Student: The target is the archaeal cell division protein SepF: MVANSPQMRRIPDEQFFDLRNWSADKAEDYGEKASMLVHTMMLSKAEQVNQITTELHDGNIILIDFTPLTSDQETLHKILAELERAVADVDGDLVGVSQKWIVITPKSVRVSRKKLAL

The starting antibody Fv, with each chain numbered sequentially, is: VH: QVQLVQSGAEVKKPGASVKVSCKAFGYTSTVLWMHWVRQAPGQGLEWVGWIVPLFGKTNYAQKFQGRVTMTRDTSISTAYMELSRLRSDDTAVYYCARTSYDSLALAIWGQGTMVTVSS VL: DIQMTQSPSSVSASVGDRVTIACRASESISNELNWYQQRPGKAPQLLIYAADNLESGVPSRFSGSGSGTDFTLTINSLQPEDFATYYCQQDRSTPTTFGGGTKLEIK

The two are predicted to dock like this:
């Protein structure tokens, strides 16, 4: 963890030499070609489920703040049911964290239920 | 086929606590809500509260607030209800019941756990 | 809290009869009303959800209707196994609340 003292990759581009870049079209494109994205979002409406499902099928991780729905129990229940089915369809993972967040992952990604010691 | 199986009958003295378990067999879910509903002898159904297993989030009927605790262990598909400072009018059958993917209705019920509070 | 009032509190009927049971909410609950059957000594069983949706495995002689504040459970051509207590329940708001029950007895 501390091996990459953290401000770790903030070297300006003109001072950065990455040996993998000679085959890339441009150095700035490196981050744009990530094989997997982690999205964050606030979930407030049932229609947002379609976007979550699309991202899940695209192989991405979604972190969801469901706080806006805590007062709308029927909508929350329906959305969670849809998400559980979508996650099952791709053999992914669905985990609640700290009673504030849901983590949804695609195939081959699992959320550890063990918290790492600090 | 989903089945909810509850722990056995309990006899308690006033002032004690009781913890009832409800284990799900068959298809299990962490997102469907688990309710607890009680029924005093010869009386109707009374809602105690619910828990969402995914978060452990709970909501209790006002008359039980401060005396009831609902928990779960998702690794064994089991929900719990603990009721403290028991009194004779807590004598009832306590049911767990779970929602379905189709609605908030209580689609699956446990067999009930008789809790008798007597001195 | 939303109060649920069932009527009648009991009804006597014969096998083959048609029975209706009423449930009234103290404020509009749209269609968010469920019906349960409870046989003596047994747990309740869901019959109807969202006012008029028959739960899987429930005989078609059961039907529900209504919206807003007034709801009805109808049982056509009573069978011996239908003699039980029936409860309505609103799930529009927390706390969810049940009606007082209607006991259906053999005449």
């Amino acid at each position: 963890m501390v091996a990459n003292s953290p401000q770790m990759r903030r070297i300006p581009d003109e001072q950065f030499f990455d040996l993998r870049n000679w085959s890339a079209d441009k150095a700035e494109d490196y981050g744009e070609k990530a094989s997997m994205l982690v999205h964050t979002m606030m979930l407030s409406k049932a229609e947002q489920v379609n976007q979550i499902t699309t991202e899940l099928h695209d192989g991405n991780i979604i972190l969801i703040d469901f706080t806006p729905l805590t007062s709308d129990q029927e909508t929350l229940h329906k959305i969670l049911a849809e998400l559980e089915r979508a996650v099952a369809d791709v053999d992914g993972d669905l985990v609640g964290v700290s009673q504030k967040w849901i983590v949804i992952t695609p195939k081959s990604v699992r959320v550890s239920r063990k918290k790492l010691a600090l | 086929q989903v089945q909810l199986v509850q722990s056995g009958a309990e006899v308690k003295k006033p002032g004690a606590s009781v913890k009832v378990s409800c284990k799900a067999f068959g298809y299990t879910s962490t997102v469907l809500w688990m309710h607890w509903v009680r029924q005093a002898p010869g009386q109707g159904l009374e809602w105690v509260g619910w828990i969402v297993p995914l978060f452990g989030k709970t909501n209790y009927a006002q008359k039980f607030q401060g005396r009831v605790t609902m928990t779960r262990d998702t690794s064994i598909s089991t929900a719990y209800m603990e009721l403290s400072r028991l009194r004779s009018d807590d004598t009832a059958v306590y049911y767990c019941a779970r929602t379905s993917y189709d609605s908030l209705a209580l689609a699956i019920w446990g067999q009930g756990t008789m809790v008798t509070v007597s001195s | 809290d939303i109060q649920m009032t069932q009527s009648p509190s009991s009804v006597s009927a014969s096998v083959g009869d048609r029975v209706t049971i009423a449930c009234r909410a103290s404020e509009s609950i749209s269609n968010e009303l469920n019906w349960y059957q409870q046989r003596p000594g047994k747990a309740p069983q869901l019959l109807i959800y969202a006012a008029d949706n028959l739960e899987s495995g429930v005989p078609s002689r059961f039907s529900g209707s209504g919206s807003g504040t007034d709801f009805t459970l109808t049982i056509n051509s009573l069978q011996p196994e239908d003699f039980a207590t029936y409860y309505c329940q609103q799930d529009r708001s927390t706390p969810t609340t049940f009606g007082g029950g209607t006991k259906l007895e053999i005449k």

Tutor: Nothing here is measured in a lab: the structures are predicted, and each effect is judged by a computed score.

Student: What happens with heavy V31Y in CDR-H1 and heavy F55L in CDR-H2?

Tutor: The pair is a predicted loss, so the start remains the running best. Heavy Val31 originally rests against target Leu80 and Glu84. Heavy Phe55 nestles among target Phe66, Leu80, Gly96, Gln99 and Ile102, with a backbone hydrogen bond to Gln99. The mutant cannot be placed reliably on SepF. Tyrosine may crowd the helix, or leucine may underfill the hydrophobic patch, but neither can be singled out.

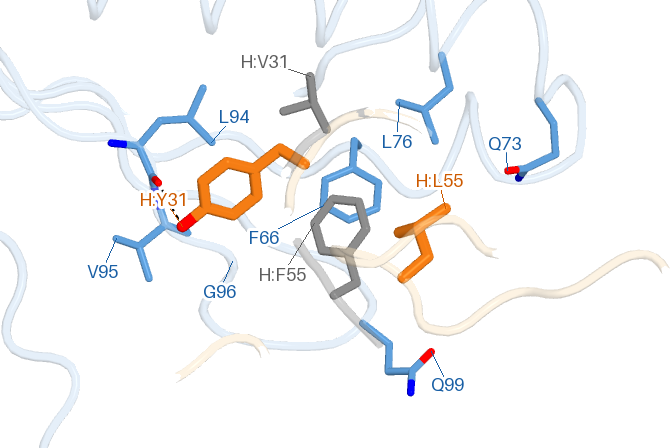
Heavy V31Y and F55L near target Phe66, Leu94 and Gln99, with old side chains gray, new ones orange and target residues blue. These views use one predicted model apiece and draw its polar contacts as dashes; the text goes by what most predictions agree on, which may be fewer bonds.

Student: How about heavy F55Y with heavy L104F in CDR-H3?

Tutor: The score is about level, and neither is kept. Heavy Tyr55 still meets target Phe66 and Gln99 and adds a hydrogen bond to Gln73, but gives up Leu80, Gly96, Ile102 and the backbone bond. Heavy Phe104 lies against target Glu74 and His77, as leucine does. Elsewhere, heavy Val31 reaches target Ala81, while heavy Thr99 lets go of target His77. These changes may offset one another.

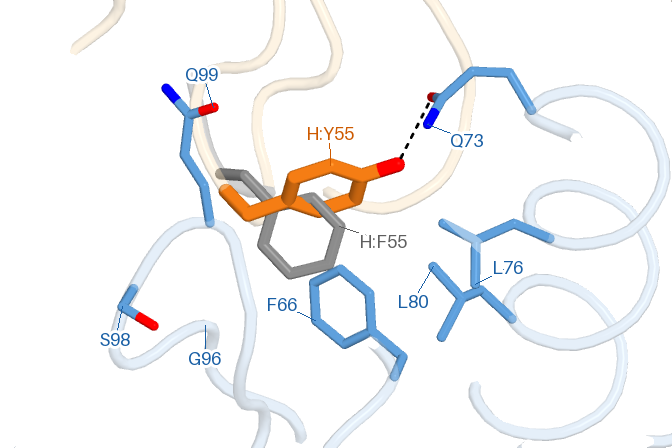
Heavy F55Y with target Phe66, Gln73, Leu80 and Gln99.

Student: And heavy W50Q with heavy L54F, both in CDR-H2?

Tutor: That design is predicted to bind worse and is dropped. Heavy Trp50 only grazes target Gln73, whereas heavy Leu54 sits against Leu80 on the target's helix and Leu94, Val95 and Gly96 on its strand. The mutant has no dependable modelled position. Phenylalanine could be too bulky there, although removing the tryptophan could also unsettle the loop.

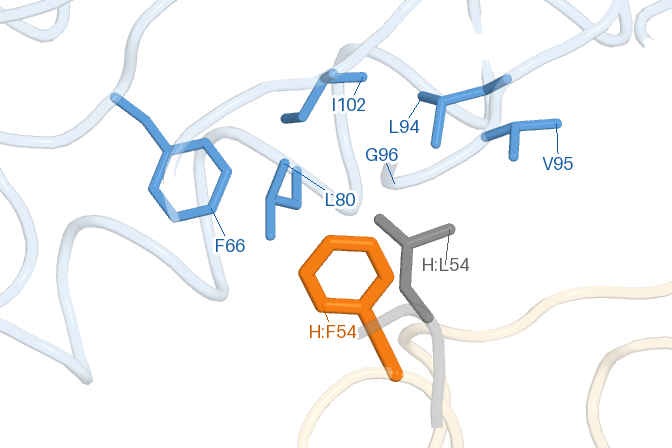
Heavy L54F with target Leu80, Leu94, Val95 and Gly96.

Student: What does heavy Y27F do in CDR-H1?

Tutor: It makes little predicted difference, so tyrosine stays. Heavy Tyr27 just brushes target Glu84, and phenylalanine makes no lasting contact. The hydroxyl seems to contribute little in this design.

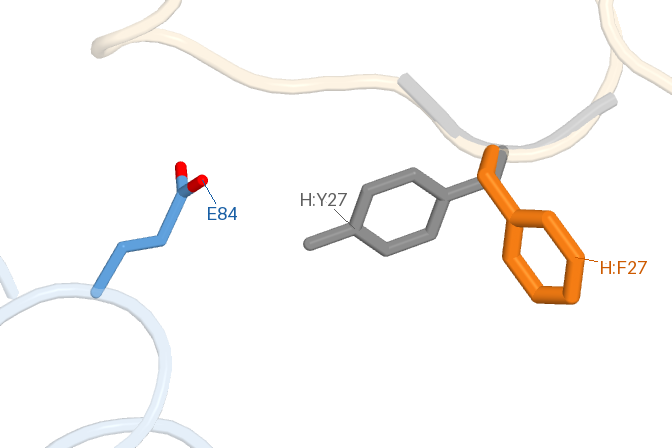
Heavy Y27F with target Glu84.

Student: What about heavy L54V?

Tutor: This is a large predicted gain and becomes the running best. Heavy Val54 keeps target Leu80 and trades Leu94, Val95 and Gly96 for Ile102. Its neighbours adjust too: heavy Val31 gains target Leu94, heavy Trp33 gains target Leu76, and heavy Phe55 exchanges target Gly96 for Lys100. A shorter hydrophobic side chain plausibly lets the surrounding loops settle more snugly, which would also fit the loss in the design carrying phenylalanine here.

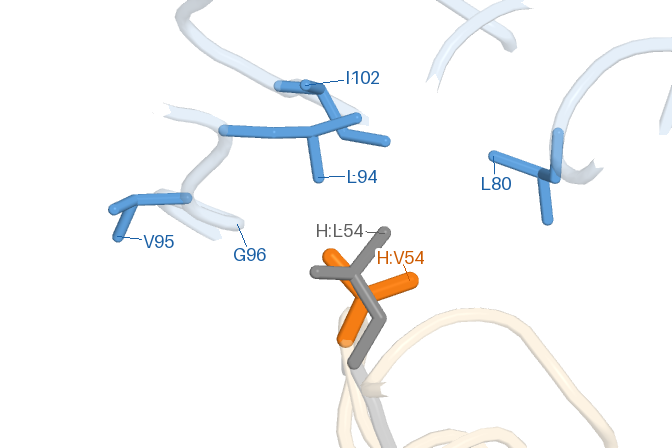
Heavy L54V with target Leu80, Leu94, Val95, Gly96 and Ile102.

Student: With heavy Val54 in place, how does heavy T99L in CDR-H3 fare?

Tutor: It is far inferior by the score and is discarded. Heavy Thr99 both touches and hydrogen-bonds to target His77, while leucine leaves no trustworthy picture of the complex. The earlier F55Y and L104F design loses those contacts without a net penalty, so leucine's extra bulk may matter more than the missing hydroxyl.

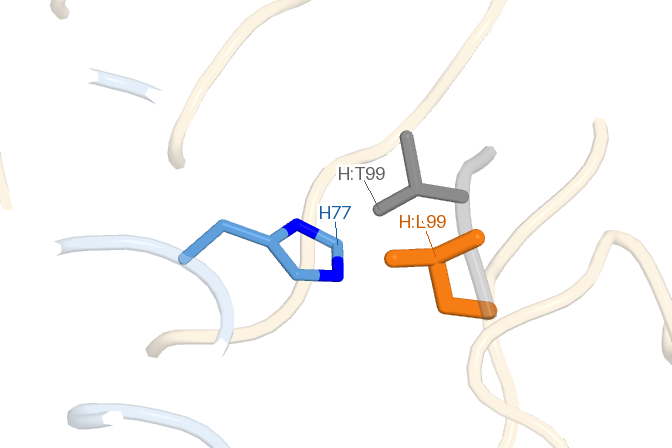
Heavy T99L with target His77.

Student: What comes of heavy W33Q in CDR-H1?

Tutor: A large predicted loss, so tryptophan stays. Heavy Trp33 spreads across target Gln73, Leu76 and His77, but glutamine offers only a hydrogen bond to Gln73. Heavy Leu32 and Trp50 pick up contacts with target His77 and Gln73 respectively. However, heavy Thr99 and Tyr101 lose packing against the helix, and light Thr94 loses its hydrogen bond to target Gln73. A flexible polar side chain apparently cannot replace the broad ring.

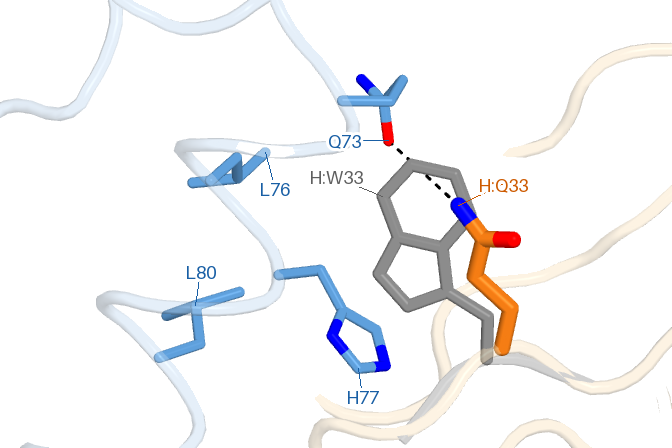
Heavy W33Q with target Gln73, Leu76, His77 and Leu80.

Student: And heavy Y101D in CDR-H3?

Tutor: It is predicted to bind worse and is not kept. Heavy Tyr101 lies over target Ala81 and Glu84 and hydrogen-bonds to the latter. Aspartate instead forms a salt bridge with target Arg85, while heavy Tyr27 gains a hydrogen bond to target Glu84. The new charge pair probably fails to repay the lost ring packing, and it puts an acid near that glutamate.

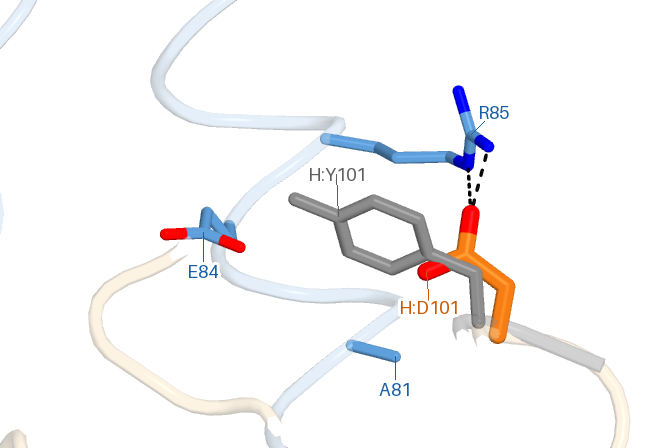
Heavy Y101D with target Ala81, Glu84 and Arg85.

Student: What about heavy S100D, next door?

Tutor: By the score it is inferior, and serine stays. Both residues make a backbone hydrogen bond to target His77, so the direct contact doesn't explain the result. Heavy Tyr101 does stop leaning on target Glu84, which suggests that aspartate's size or charge disturbs the loop.

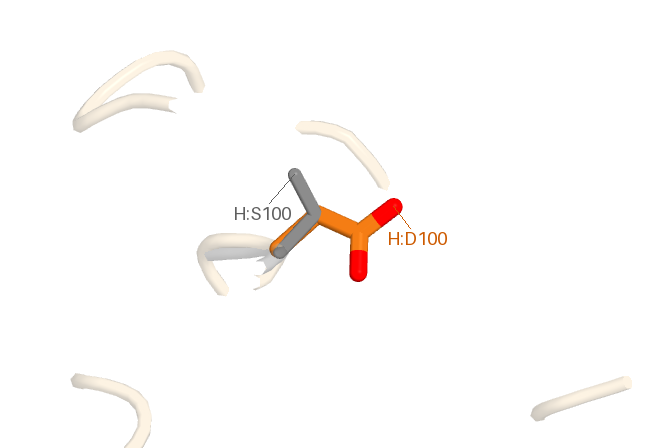
Close-up of heavy S100D.

Student: How does heavy W33L turn out?

Tutor: It is predicted to bind far worse and is set aside. Tryptophan covers target Gln73, Leu76 and His77, but with leucine the binding arrangement is too uncertain to read. Since glutamine also does badly, this position seems to need the large, flat ring, and hydrophobicity alone is not enough.

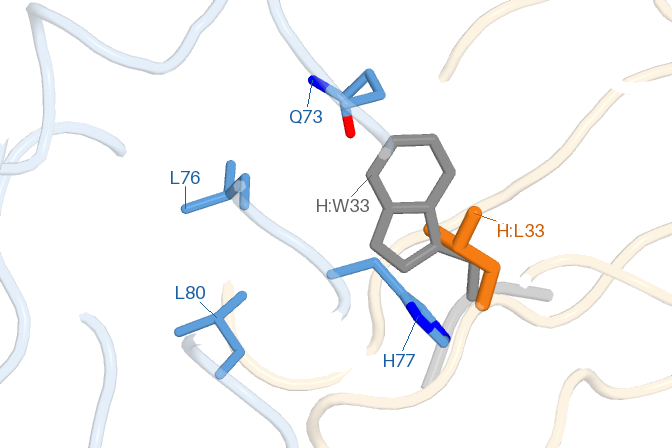
Heavy W33L with target Gln73, Leu76, His77 and Leu80.

Student: What happens when heavy S29Y in CDR-H1 joins light R92N in CDR-L3?

Tutor: Together they give a predicted loss, and neither carries forward. Heavy Ser29 hydrogen-bonds to target Glu84, which tyrosine merely skims. Light Arg92 has a glancing contact with target Gln73, and asparagine has no stable partner. Heavy Lys57 gains a hydrogen bond to the backbone of target Thr70, and heavy Tyr101 reaches target Arg85. Losing the serine's bond is a plausible cause, but the two mutations are not tested separately.

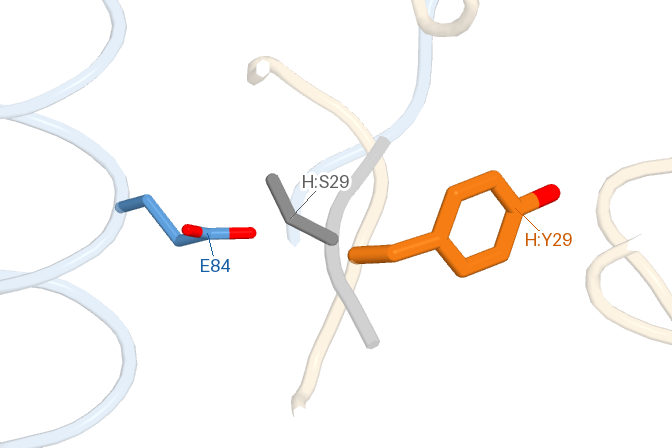
Heavy S29Y with target Glu84.

Student: And heavy S100Y?

Tutor: The predicted loss is large, so the running best stands. The serine's backbone hydrogen bond to target His77 gives way to a faint touch, and heavy Tyr101 again loses its packing against target Glu84. Taken with the aspartate result, this suggests that the loop holds its shape best with a small, neutral residue here.

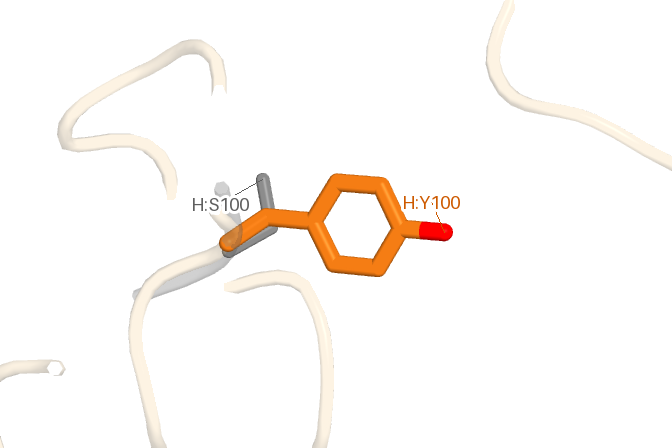
Close-up of heavy S100Y.

Student: What does heavy Y101W do?

Tutor: It comes out inferior by the score, and tyrosine is retained. Tryptophan still covers target Ala81 and Glu84 and extends to Arg85, but lacks the hydrogen bond to Glu84. Aspartate lacks it too, so tyrosine's advantage probably lies in combining a ring with a well-placed hydroxyl.

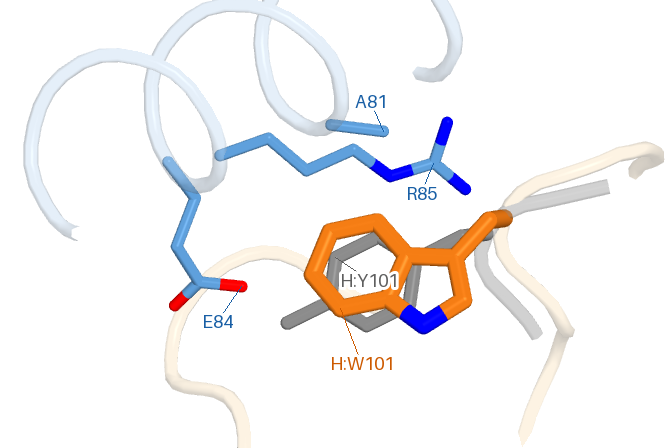
Heavy Y101W with target Ala81, Glu84 and Arg85.

Student: How about heavy K57T in CDR-H2?

Tutor: That design is predicted to bind better, so the mutation joins heavy L54V in the running best. Heavy Lys57 hardly reaches target Gln99, whereas threonine sits against that loop residue. Heavy Tyr101 also gains contact with target Arg85, although heavy Ser100 loses its backbone bond to target His77. A short, branched side chain may fit against the loop more readily than a long, mobile, charged one.

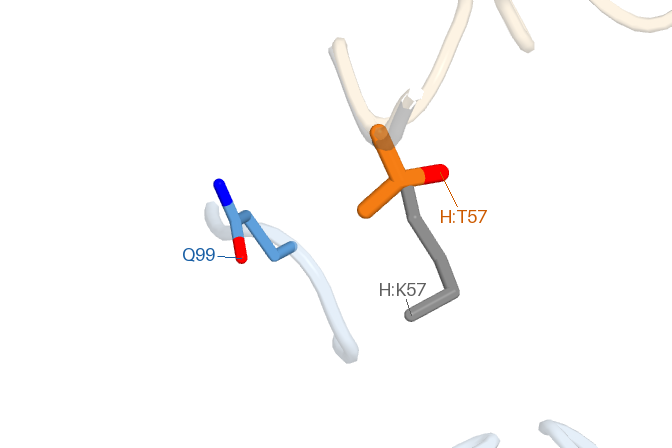
Heavy K57T with target Gln99.

Student: What about heavy V52L in CDR-H2 with light E32R in CDR-L1?

Tutor: The pair is superior by the score, and both enter the running best. Light Glu32 holds a negative charge near target Glu74, while arginine lies against that residue and forms a salt bridge. Heavy Val52 only grazes target Leu80, and leucine grazes both Leu76 and Leu80. Meanwhile, heavy Thr30 loses its backbone bond to target Glu84, and heavy Val54 and Phe55 come away from target Leu80. Turning repulsion into attraction is an appealing explanation, but no design isolates it from the heavy-chain mutation.

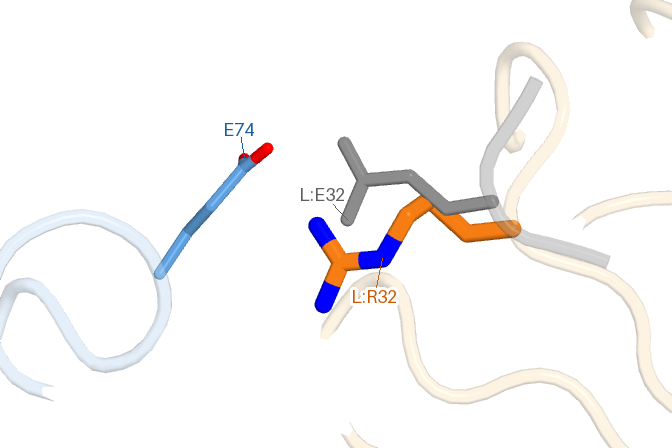
Light E32R with target Glu74.

Student: And heavy L52I?

Tutor: Predicted binding is essentially unchanged, so leucine stays. Either isomer makes only faint contact with target Leu76 and Leu80. Heavy Thr30 and Thr99 regain hydrogen bonds to target Glu84 and His77 respectively, and heavy Phe55 returns to target Leu80, while heavy Leu104 loses target Gln73. Restoring contacts does not necessarily improve the score.

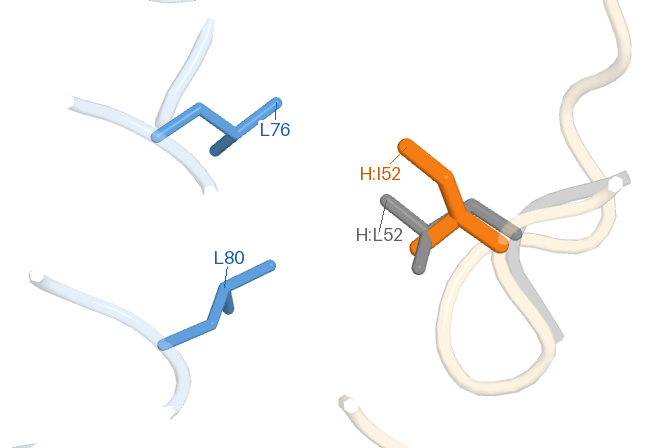
Heavy L52I with target Leu76 and Leu80.

Student: Which design is best overall?

Tutor: The one carrying heavy V52L, L54V and K57T with light E32R. It is predicted to bind far better than the start, and its interface is modelled with confidence. Its sequence is: VH: QVQLVQSGAEVKKPGASVKVSCKAFGYTSTVLWMHWVRQAPGQGLEWVGWILPVFGTTNYAQKFQGRVTMTRDTSISTAYMELSRLRSDDTAVYYCARTSYDSLALAIWGQGTMVTVSS VL: DIQMTQSPSSVSASVGDRVTIACRASESISNRLNWYQQRPGKAPQLLIYAADNLESGVPSRFSGSGSGTDFTLTINSLQPEDFATYYCQQDRSTPTTFGGGTKLEIK

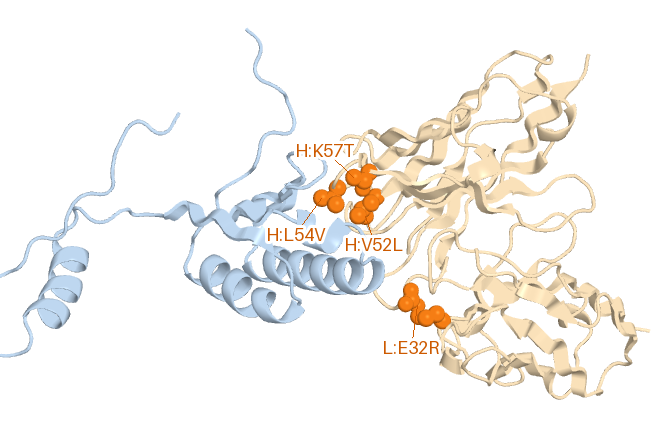
The whole final complex, with SepF pale blue, the binder pale orange and side chains that differ from the start as orange spheres.

Student: So what does this target want from a binder?

Tutor: Along the target's helix, the predictions favor tryptophan at heavy 33, covering target Gln73, Leu76 and His77, and tyrosine at heavy 101, resting on target Ala81 and hydrogen-bonding to Glu84. Heavy Tyr27 and Ser29 also bond to that glutamate in the final design, while heavy Val31 and Leu104 add hydrophobic packing.

Beside the helix, they favor a compact valine at heavy 54 against target Ile102 and a threonine at heavy 57 against target Gln99. An aromatic ring at heavy 55 fills the patch formed by target Phe66 and Gln99 through Ile102. A positive residue at light 32 appears to suit target Glu74, though its predicted gain is shared with heavy Leu52, where isoleucine does about as well.

The predictions argue against replacing heavy Trp33 with smaller side chains, giving up the ring and hydroxyl of heavy Tyr101, adding bulk at heavy 99 or 100, and placing an acid at heavy 100 or 101.